The target is a Group-specific protein from Bacillus, or possibly one domain of it.

Target sequence: MAVYFVSYKLFKTPNYYNALHETLQSYEAWMYHQDTTLLLYTKESSKEIYNKLKPCIDDEDSLLIFRVRNDKEGWLAPESWEWINSAFDTKL

Starting nanobody, numbered sequentially along the chain: QVQLQESGGGLVQAGGSLRLSCAASGGISSFKALAWFRQAPGKAREFAAGIFVVSGTTDYEDSVKGRFTISRDNAKNTMYLQMNSLKPEDTAVYYCAAIDKGYFIKGHWERLVDYWGKGTQVTVSS

Here is the predicted structure of the unmutated complex.
């Protein structure tokens, strides 16, 4: 399992992106930080994630995917940290 | 204060159908996800069906897949569970549940629940 940081910017109305959200919510675990930034927990590679998400967005949109390691700091609600720490410990 | 109220439970013969309803005092459209759980006699409360409010994406426990359908009617502020082809093993107290968290863990719906309903009894006779 790996943790991925996913960020996107979407220029069309929300109804255009049902397939994007359905695809993101099909993953085994995920956590939104803000409206357009989330963490994914998956065995897939960044290329496999990209191949699933890219068809769900418009050519004018942006999509960024990074695999992240357990080197993190931040100021978040305790339940968000519980999720993040459990993901890196593979205890999700 | 959020209050969830189930209705539609009762006694039904095996092979029959029931539709459960869940109403929320503040409406259902503000939650991130909604779910049905069930608790059979002497067992832990377990996930049956869930729905993400915005996307409409559903998830089902394997033993109910194809027989149960979760849905919602935002105009009536009501979530439904349509239960078809009922078996005696479906006998349980059924709880509606609401989730306001911004994260998800598949197979762990019970950890995500913020609000529970009071439960409605479903009894399936053989």
């Amino acid at each position: 399992m790996a943790v991925y940081f996913v960020s996107y910017k979407l220029f069309k109305t929300p109804n255009y992106y049902n397939a994007l959200h359905e695809t993101l919510q099909s993953y085994e675990a995920w956590m939104y930080h803000q409206d357009t930034t989330l963490l994914l927990y998956t065995k897939e590679s960044s290329k496999e994630i990209y191949n699933k998400l890219k068809p769900c967005i418009d050519d004018e949109d942006s999509l960024l995917i990074f695999r992240v390691r357990n080197d993190k700091e931040g100021w978040l609600a305790p339940e968000s940290w519980e999720w993040i720490n459990s993901a890196f410990d593979t205890k999700l | 204060q959020v209050q969830l109220q189930e209705s539609g439970g009762g006694l039904v013969q095996a092979g029959g159908s029931l539709r459960l309803s869940c109403a929320a005092s503040g409406g259902i459209s503000s939650f991130k996800a909604l779910a049905w759980f069930r608790q059979a006699p002497g067992k832990a409360r377990e996930f049956a069906a869930g729905i993400f409010v915005v996307s409409g994406t559903t998830d089902y426990e394997d033993s109910v897949k194809g027989r149960f359908t979760i849905s919602r009617d935002n105009a009536k502020n009501t979530m439904y569970l349509q239960m078809n082809s009922l078996k005696p093993e479906d006998t349980a107290v059924y709880y509606c549940a609401a989730i306001d968290k911004g994260y998800f863990i598949k197979g762990h719906w019970e950890r995500l629940v913020d609000y529970w309903g009071k439960g409605t009894q479903v009894t399936v006779s053989s």

All structures and outcomes here come from computer prediction, and none has been measured.

What happens if the nanobody takes two CDR3 mutations, F104→D and R111→P? F104 packs against the target's W30 and shares a backbone hydrogen bond with it, while R111 has no lasting contact. The result is a predicted loss, with no reliable placement of the nanobody. Aspartate is probably a poor partner for a tryptophan ring, though proline could also distort the loop.

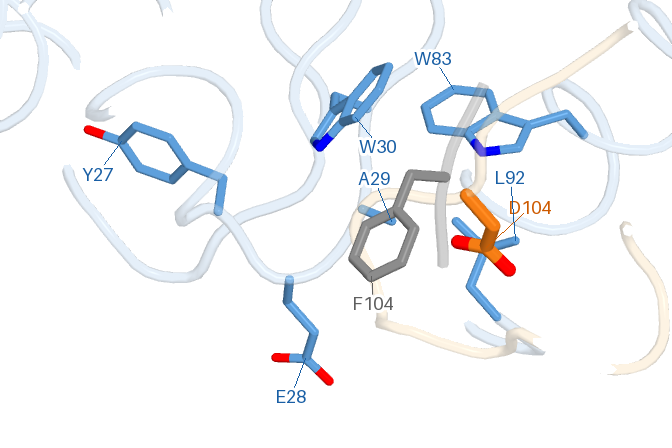
F104→D, overlaid on the earlier pose near the target's W30 and W83, with the old side chain gray, the new one orange and target residues blue. These views use one predicted model apiece and draw its polar contacts as dashes; the discussion ignores those that don't recur across predictions.

How does I105→L fare in CDR3, where the isoleucine rests against the target's W83 and L92? This mutation is expected to hurt, and the binding pose becomes uncertain. The two side chains are equally large and both hydrophobic, so the site seems to care about shape. Isoleucine branches closer to the backbone, which also suits an extended strand.

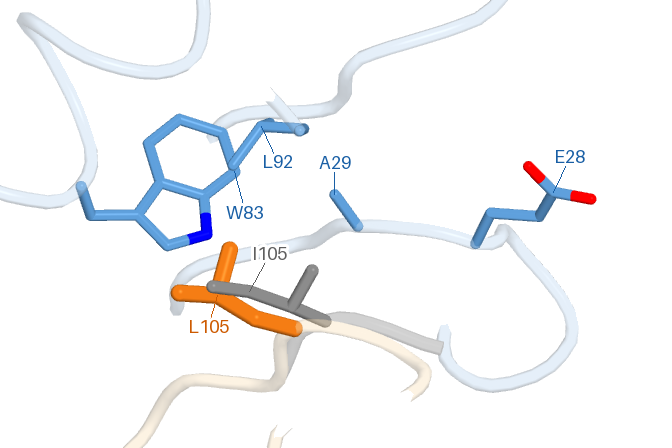
I105→L beside the target's A29, W83 and L92.

What does G102→N do to a CDR3 position whose only contact is a backbone hydrogen bond with the target's Y32? The modelled interaction gets much stronger, and this becomes the working design. Asparagine keeps that bond and adds another from its side chain to the Y32 backbone. The extra bond likely helps fasten the loop, and replacing a flexible glycine may steady it too.

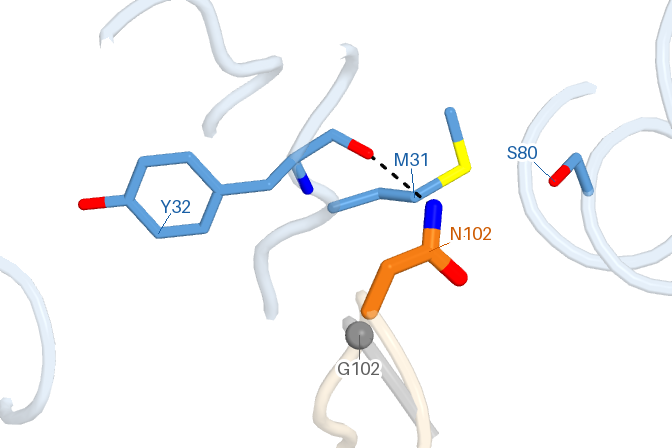
G102→N near the target's M31, Y32 and S80.

What about S55→L together with I105→S? In CDR2, S55 touches the target's H21 and E22 and hydrogen bonds to Q25, while I105 lies against the target's W83 and L92. The pair brings a predicted loss. L55 reaches the target's N18 but gives up the hydrogen bond, S105 keeps only L92, and the nanobody's F52 loses touch with Q25. Either mutation could be responsible, although serine seems too small and polar to cover a tryptophan.

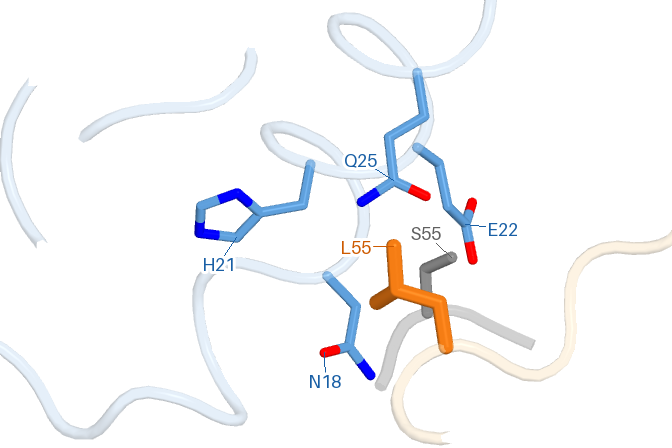
S55→L among the target's N18, H21, E22 and Q25.

How does the working design respond to F52→V, S55→T and Y103→S? F52 in CDR2 leans on the target's Q25 and W30, and S55 bonds to Q25. Y103 in CDR3 packs against the target's M31, E79 and W83, with a hydrogen bond to E79. The predicted loss is large, and no dependable pose emerges. Removing two aromatic rings at once plausibly leaves too little surface to pack.

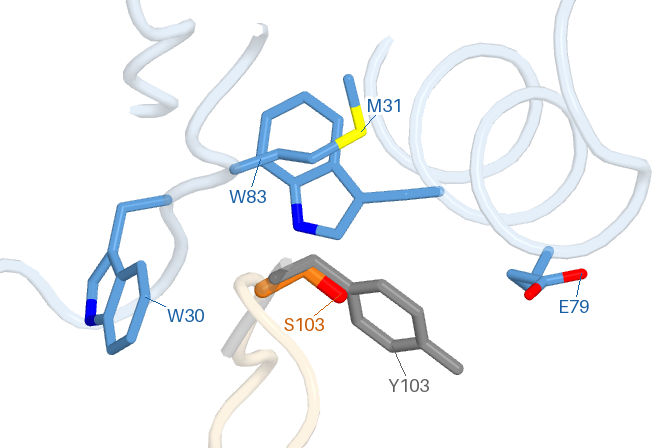
Y103→S near the target's M31, E79 and W83.

And if the mutations are V54→D, Y103→M and R111→N? V54 in CDR2 only grazes the target's N18, Y103 covers its M31, E79 and W83, and R111 makes no regular contact. The modelled interaction is about unchanged, so none is kept. M103 touches the same three residues without the hydrogen bond, suggesting that a long hydrophobic side chain can stand in for the ring. New contacts, including a bond from D54 to the target's Q25 and one from the F104 backbone to its W83, may offset the disappearance of N102's side-chain bond.

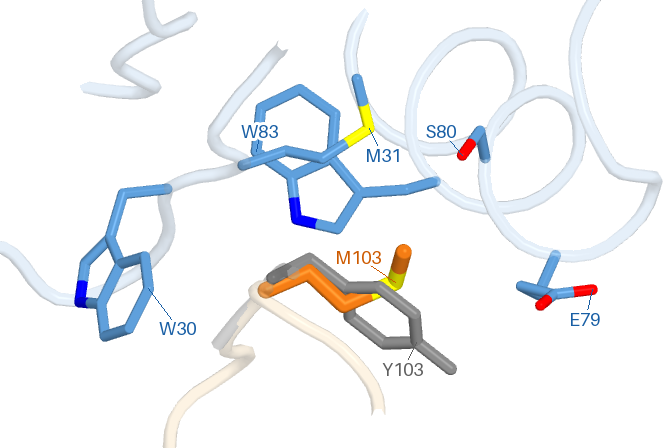
Y103→M beside the target's M31, E79 and W83.

What comes of S55→K, Y103→F and R111→F? The serine bonds to the target's Q25, the tyrosine packs around its E79 and bonds to it, and the arginine has no stable partner. Together these mutations are expected to hurt. K55 lies against the target's H21, Q25 and Y32, and F103 keeps its packing, but both hydrogen bonds go. The nanobody's N102 gains a bond to the target's S80, while its D114 comes close to the like-charged E79. That repulsion may contribute, but no single mutation can be blamed.

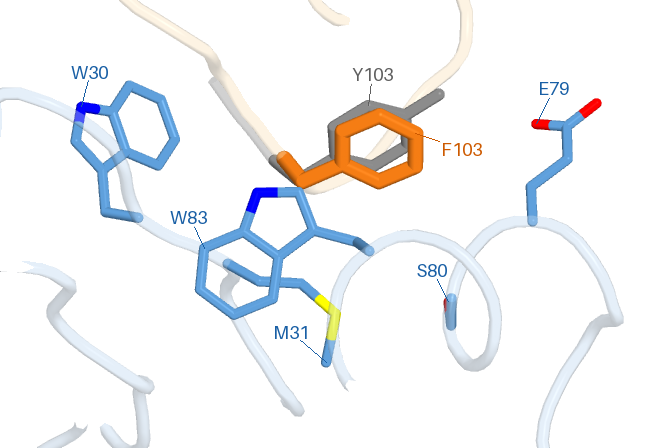
Y103→F near the target's M31, E79, S80 and W83.

What if CDR2 alone changes, through F52→R and S55→L? F52 contacts the target's Q25 and W30, and S55 contacts its H21, E22 and Q25. There is no clear predicted change, and the working design stays. R52 hydrogen bonds to the backbone of Q25, while L55 packs against E22 and Q25. One kind of contact appears to have been exchanged for another of similar worth.

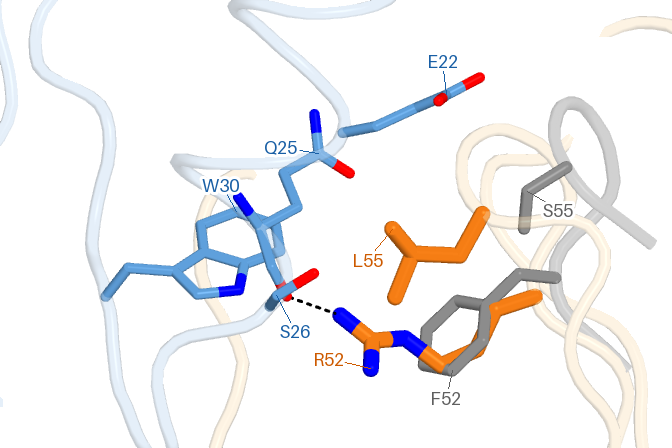
S55→L and F52→R near the target's E22, Q25, S26 and W30, with the old nanobody overlaid on the new pose.

Where do F52→W, N102→G and F104→H lead? Both phenylalanines pack against the target's W30, and N102 holds the backbone of its Y32. The modelled interaction gets far weaker, and the nanobody finds no convincing pose. Returning to glycine undoes the earlier gain, and a bulkier ring at 52 or a more polar one at 104 may add to the cost.

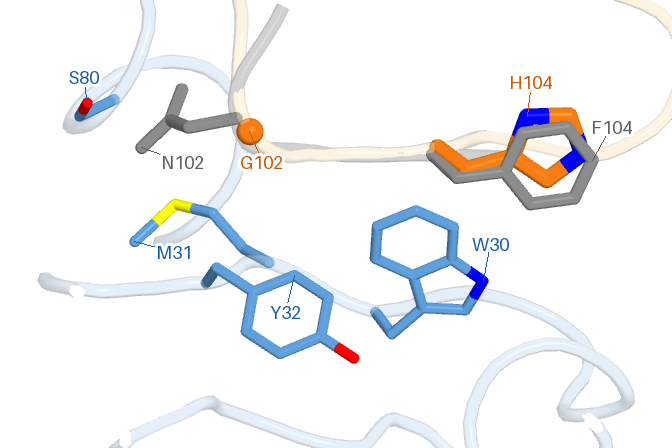
F104→H and N102→G along the target's W30, M31 and Y32.

How do N102→W, Y103→R and I105→W play out in CDR3? The old residues meet the target at Y32, at M31, E79 and W83, and at W83 and L92, respectively. They are expected to hurt badly, and the complex cannot be modelled with confidence. Arginine might in principle pair with E79, but two added tryptophans probably crowd a loop that lies close against the target.

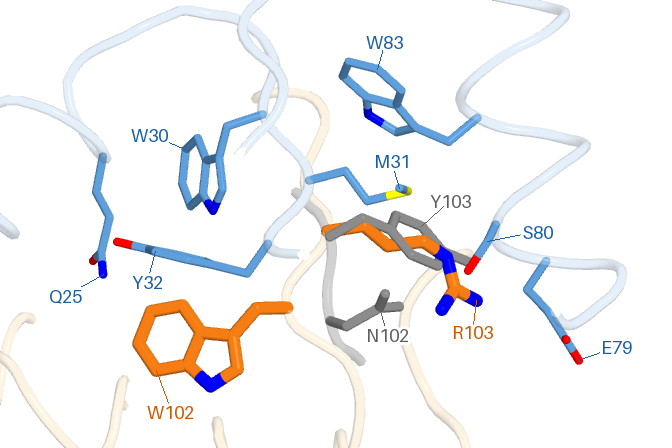
N102→W and Y103→R near the target's M31, Y32, E79 and W83.

What is the effect of pairing F52→L with Y103→F? F52 sits against the target's Q25 and W30, and Y103 against its M31, W83 and E79, bonding to the last. This yields a predicted gain, and both mutations enter the working design. F103 keeps all three packing partners, so the tyrosine hydroxyl seems dispensable. L52 touches only Q25, while the nanobody's V54 now packs on the target's H21 and S55 on its Q25. A smaller residue at 52 may let CDR2 settle closer, though the credit belongs to the pair.

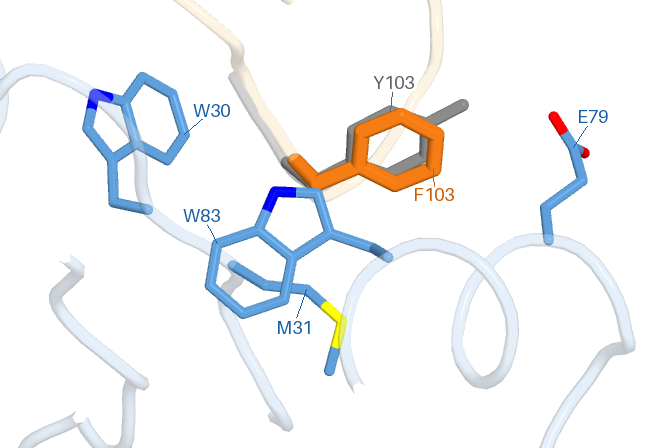
Y103→F among the target's W30, M31, E79 and W83.

What follows from L52→R and F103→Y, given that L52 touches the target's Q25 and F103 its M31, E79 and W83? The prediction comes out about level, and neither is adopted. R52 bonds to the backbone of the target's S26 and Y27, and Y103 keeps M31 and W83. Meanwhile S55 loses its bond to the target's Q25, and the nanobody's K101 loses a salt bridge to E79. The gains and losses seem to cancel.

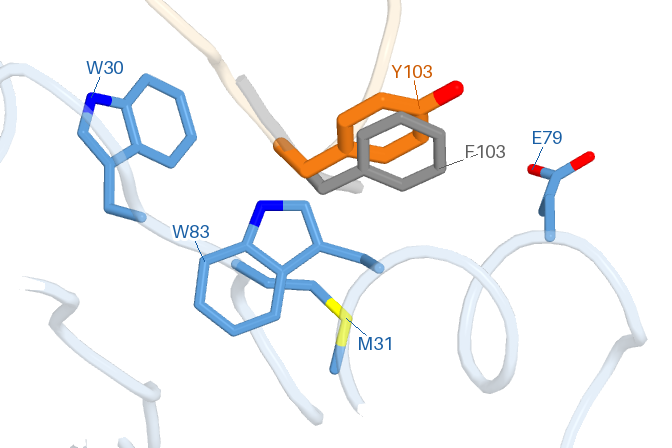
F103→Y beside the target's M31, E79 and W83.

How do the neighboring mutations F103→W and F104→M turn out? F103 covers the target's M31, E79 and W83, and F104 pairs with its W30. A large predicted loss follows, with no trustworthy pose. Both replacements are hydrophobic, so that property alone appears insufficient. Tryptophan may be too wide, or methionine may lack the flat face that suits W30.

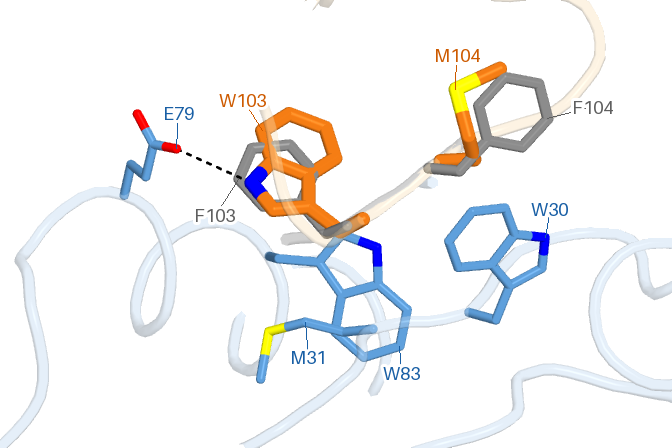
F103→W and F104→M near the target's W30, M31, E79 and W83.

What happens with L52→F, K101→N and N102→H? L52 touches the target's Q25, K101 in CDR3 forms the salt bridge with its E79, and N102 bonds twice to its Y32. The modelled interaction weakens sharply, leaving the pose unresolved. The mutations remove the charge needed for the salt bridge and swap a well-placed amide for a ring, and either could matter.

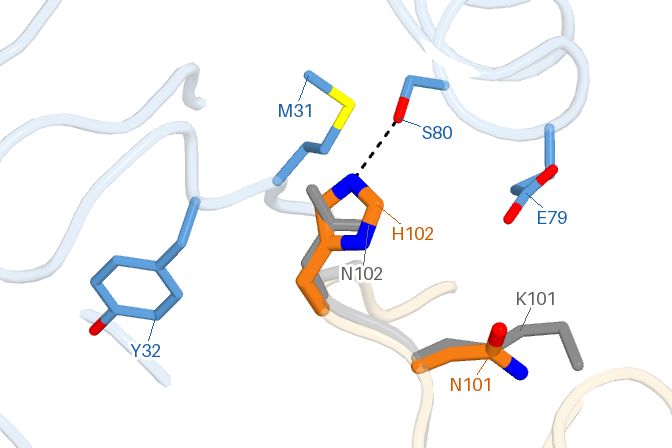
N102→H and K101→N near the target's Y32, E79 and S80.

What do K32→N, V54→I and T57→N bring? The nanobody's K32, in CDR1, has no consistent contact. In CDR2, V54 packs against the target's H21, and T57 just brushes its E22. The predicted gain is large, and all three join the working design. N57 packs against E22 and bonds to its backbone, I54 stays on H21, and L52 now reaches the target's W30. A closer fit of CDR2 to this helix is the likely reason, although an indirect effect of the nanobody's N32, still without a contact, cannot be excluded.

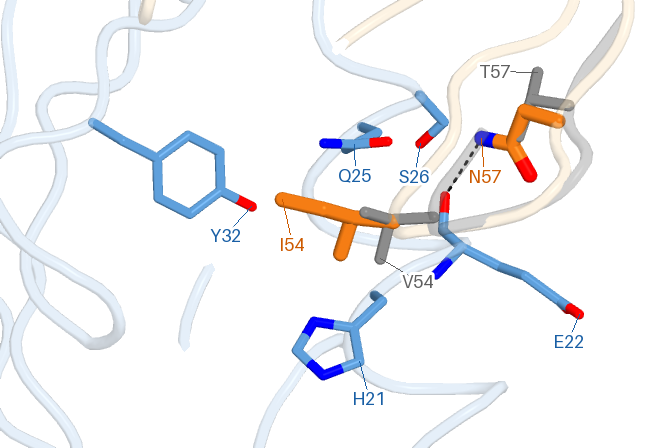
V54→I and T57→N beside the target's H21, E22 and Q25.

Does H108→L matter, at a CDR3 position with no persistent target contact? The modelled interaction stays much the same, and the mutation is dropped. Leucine finds no partner either, which probably explains why the added hydrophobic surface earns nothing.

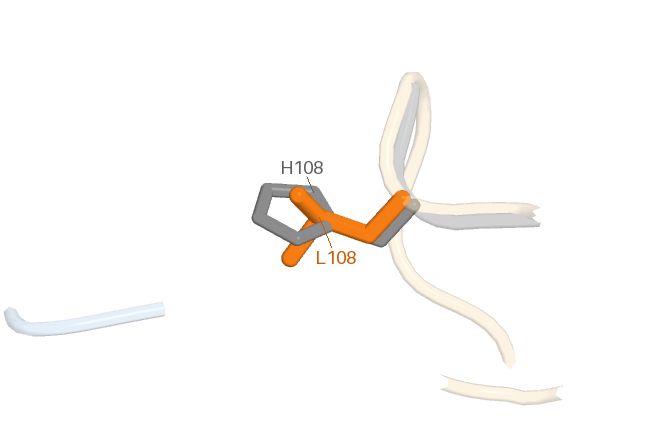
H108→L, with no target residue near enough to draw.

What about D100→T, E110→D and R111→K, three CDR3 positions that do not regularly touch the target? No real change is predicted, so the working design stands. The replacements also stay clear of the target, and the loop apparently tolerates them, even with one negative charge removed.

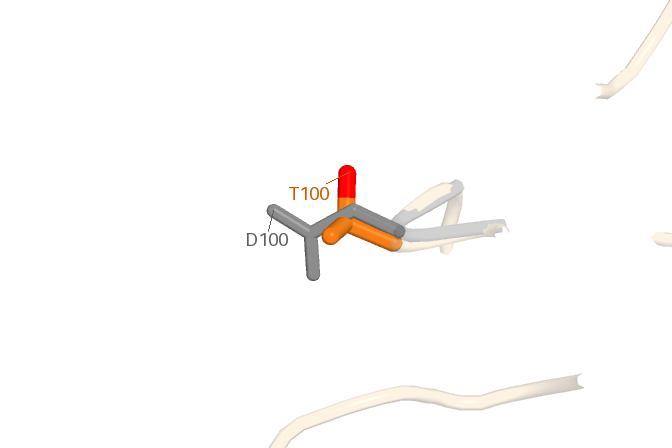
D100→T, with no target residue within drawing range.

How does L52→R do on its own, now that the leucine packs against the target's Q25 and W30? It is expected to hurt. R52 bonds to the backbone of the target's Y27, and the nanobody's K106 gains a salt bridge with E28. However, the leucine's packing is gone, and S55 loses the target's H21 and E22 along with a backbone bond to Q25. Arginine came out even alongside other mutations in earlier designs, so its cost here may come from disturbing a CDR2 that now fits more closely.

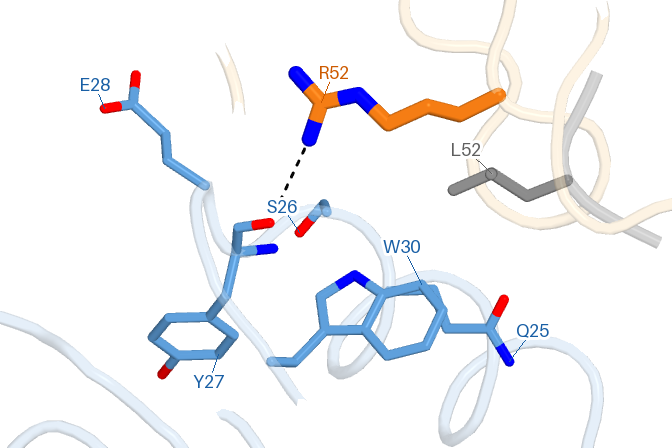
L52→R near the target's Q25, Y27, E28 and W30.

The best design overall carries K32→N, F52→L, V54→I, T57→N, G102→N and Y103→F. It has a confidently modelled interface and a large predicted gain over the start.

Final sequence: QVQLQESGGGLVQAGGSLRLSCAASGGISSFNALAWFRQAPGKAREFAAGILVISGNTDYEDSVKGRFTISRDNAKNTMYLQMNSLKPEDTAVYYCAAIDKNFFIKGHWERLVDYWGKGTQVTVSS

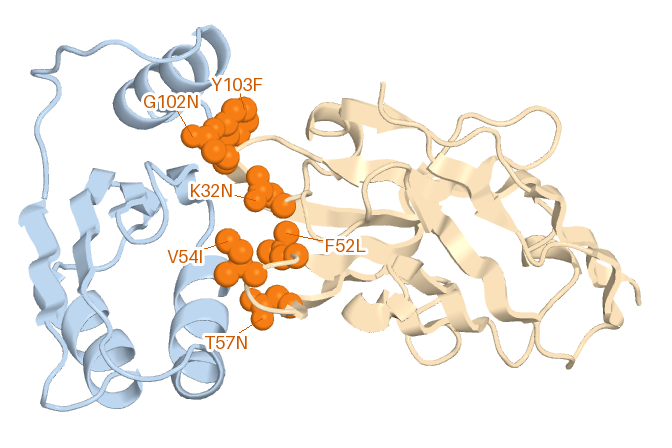
The whole final complex, with the target pale blue, the nanobody pale orange and the side chains that differ from the start as orange spheres.

For this target, the predictions favor a CDR3 that runs along the exposed strand, with the backbones of nanobody residues 102, 104 and 106 bonded to the target's Y32, W30 and E28. Position 102 does best with asparagine, whose amide adds a bond to the target's backbone. Position 103 suits a sizeable hydrophobic side chain against the target's M31, E79 and W83, with phenylalanine in the best design and tyrosine or methionine apparently tolerated. Phenylalanine is favored at 104, against the target's W30, and isoleucine at 105, against its A29, W83 and L92.

In CDR2, the predictions favor a close fit to the target's helix: leucine at 52 against Q25 and the nearby W30, isoleucine at 54 on H21, a small serine at 55 bonding to Q25, and asparagine at 57 bonding to the backbone of E22. Nanobody positions 100, 108, 110 and 111 offer little predicted benefit. The changes to avoid are arginine at 52 in this fitted loop, rings at 102, and replacements at 104 or 105, where every variant tried was a predicted loss, though most carried other mutations too.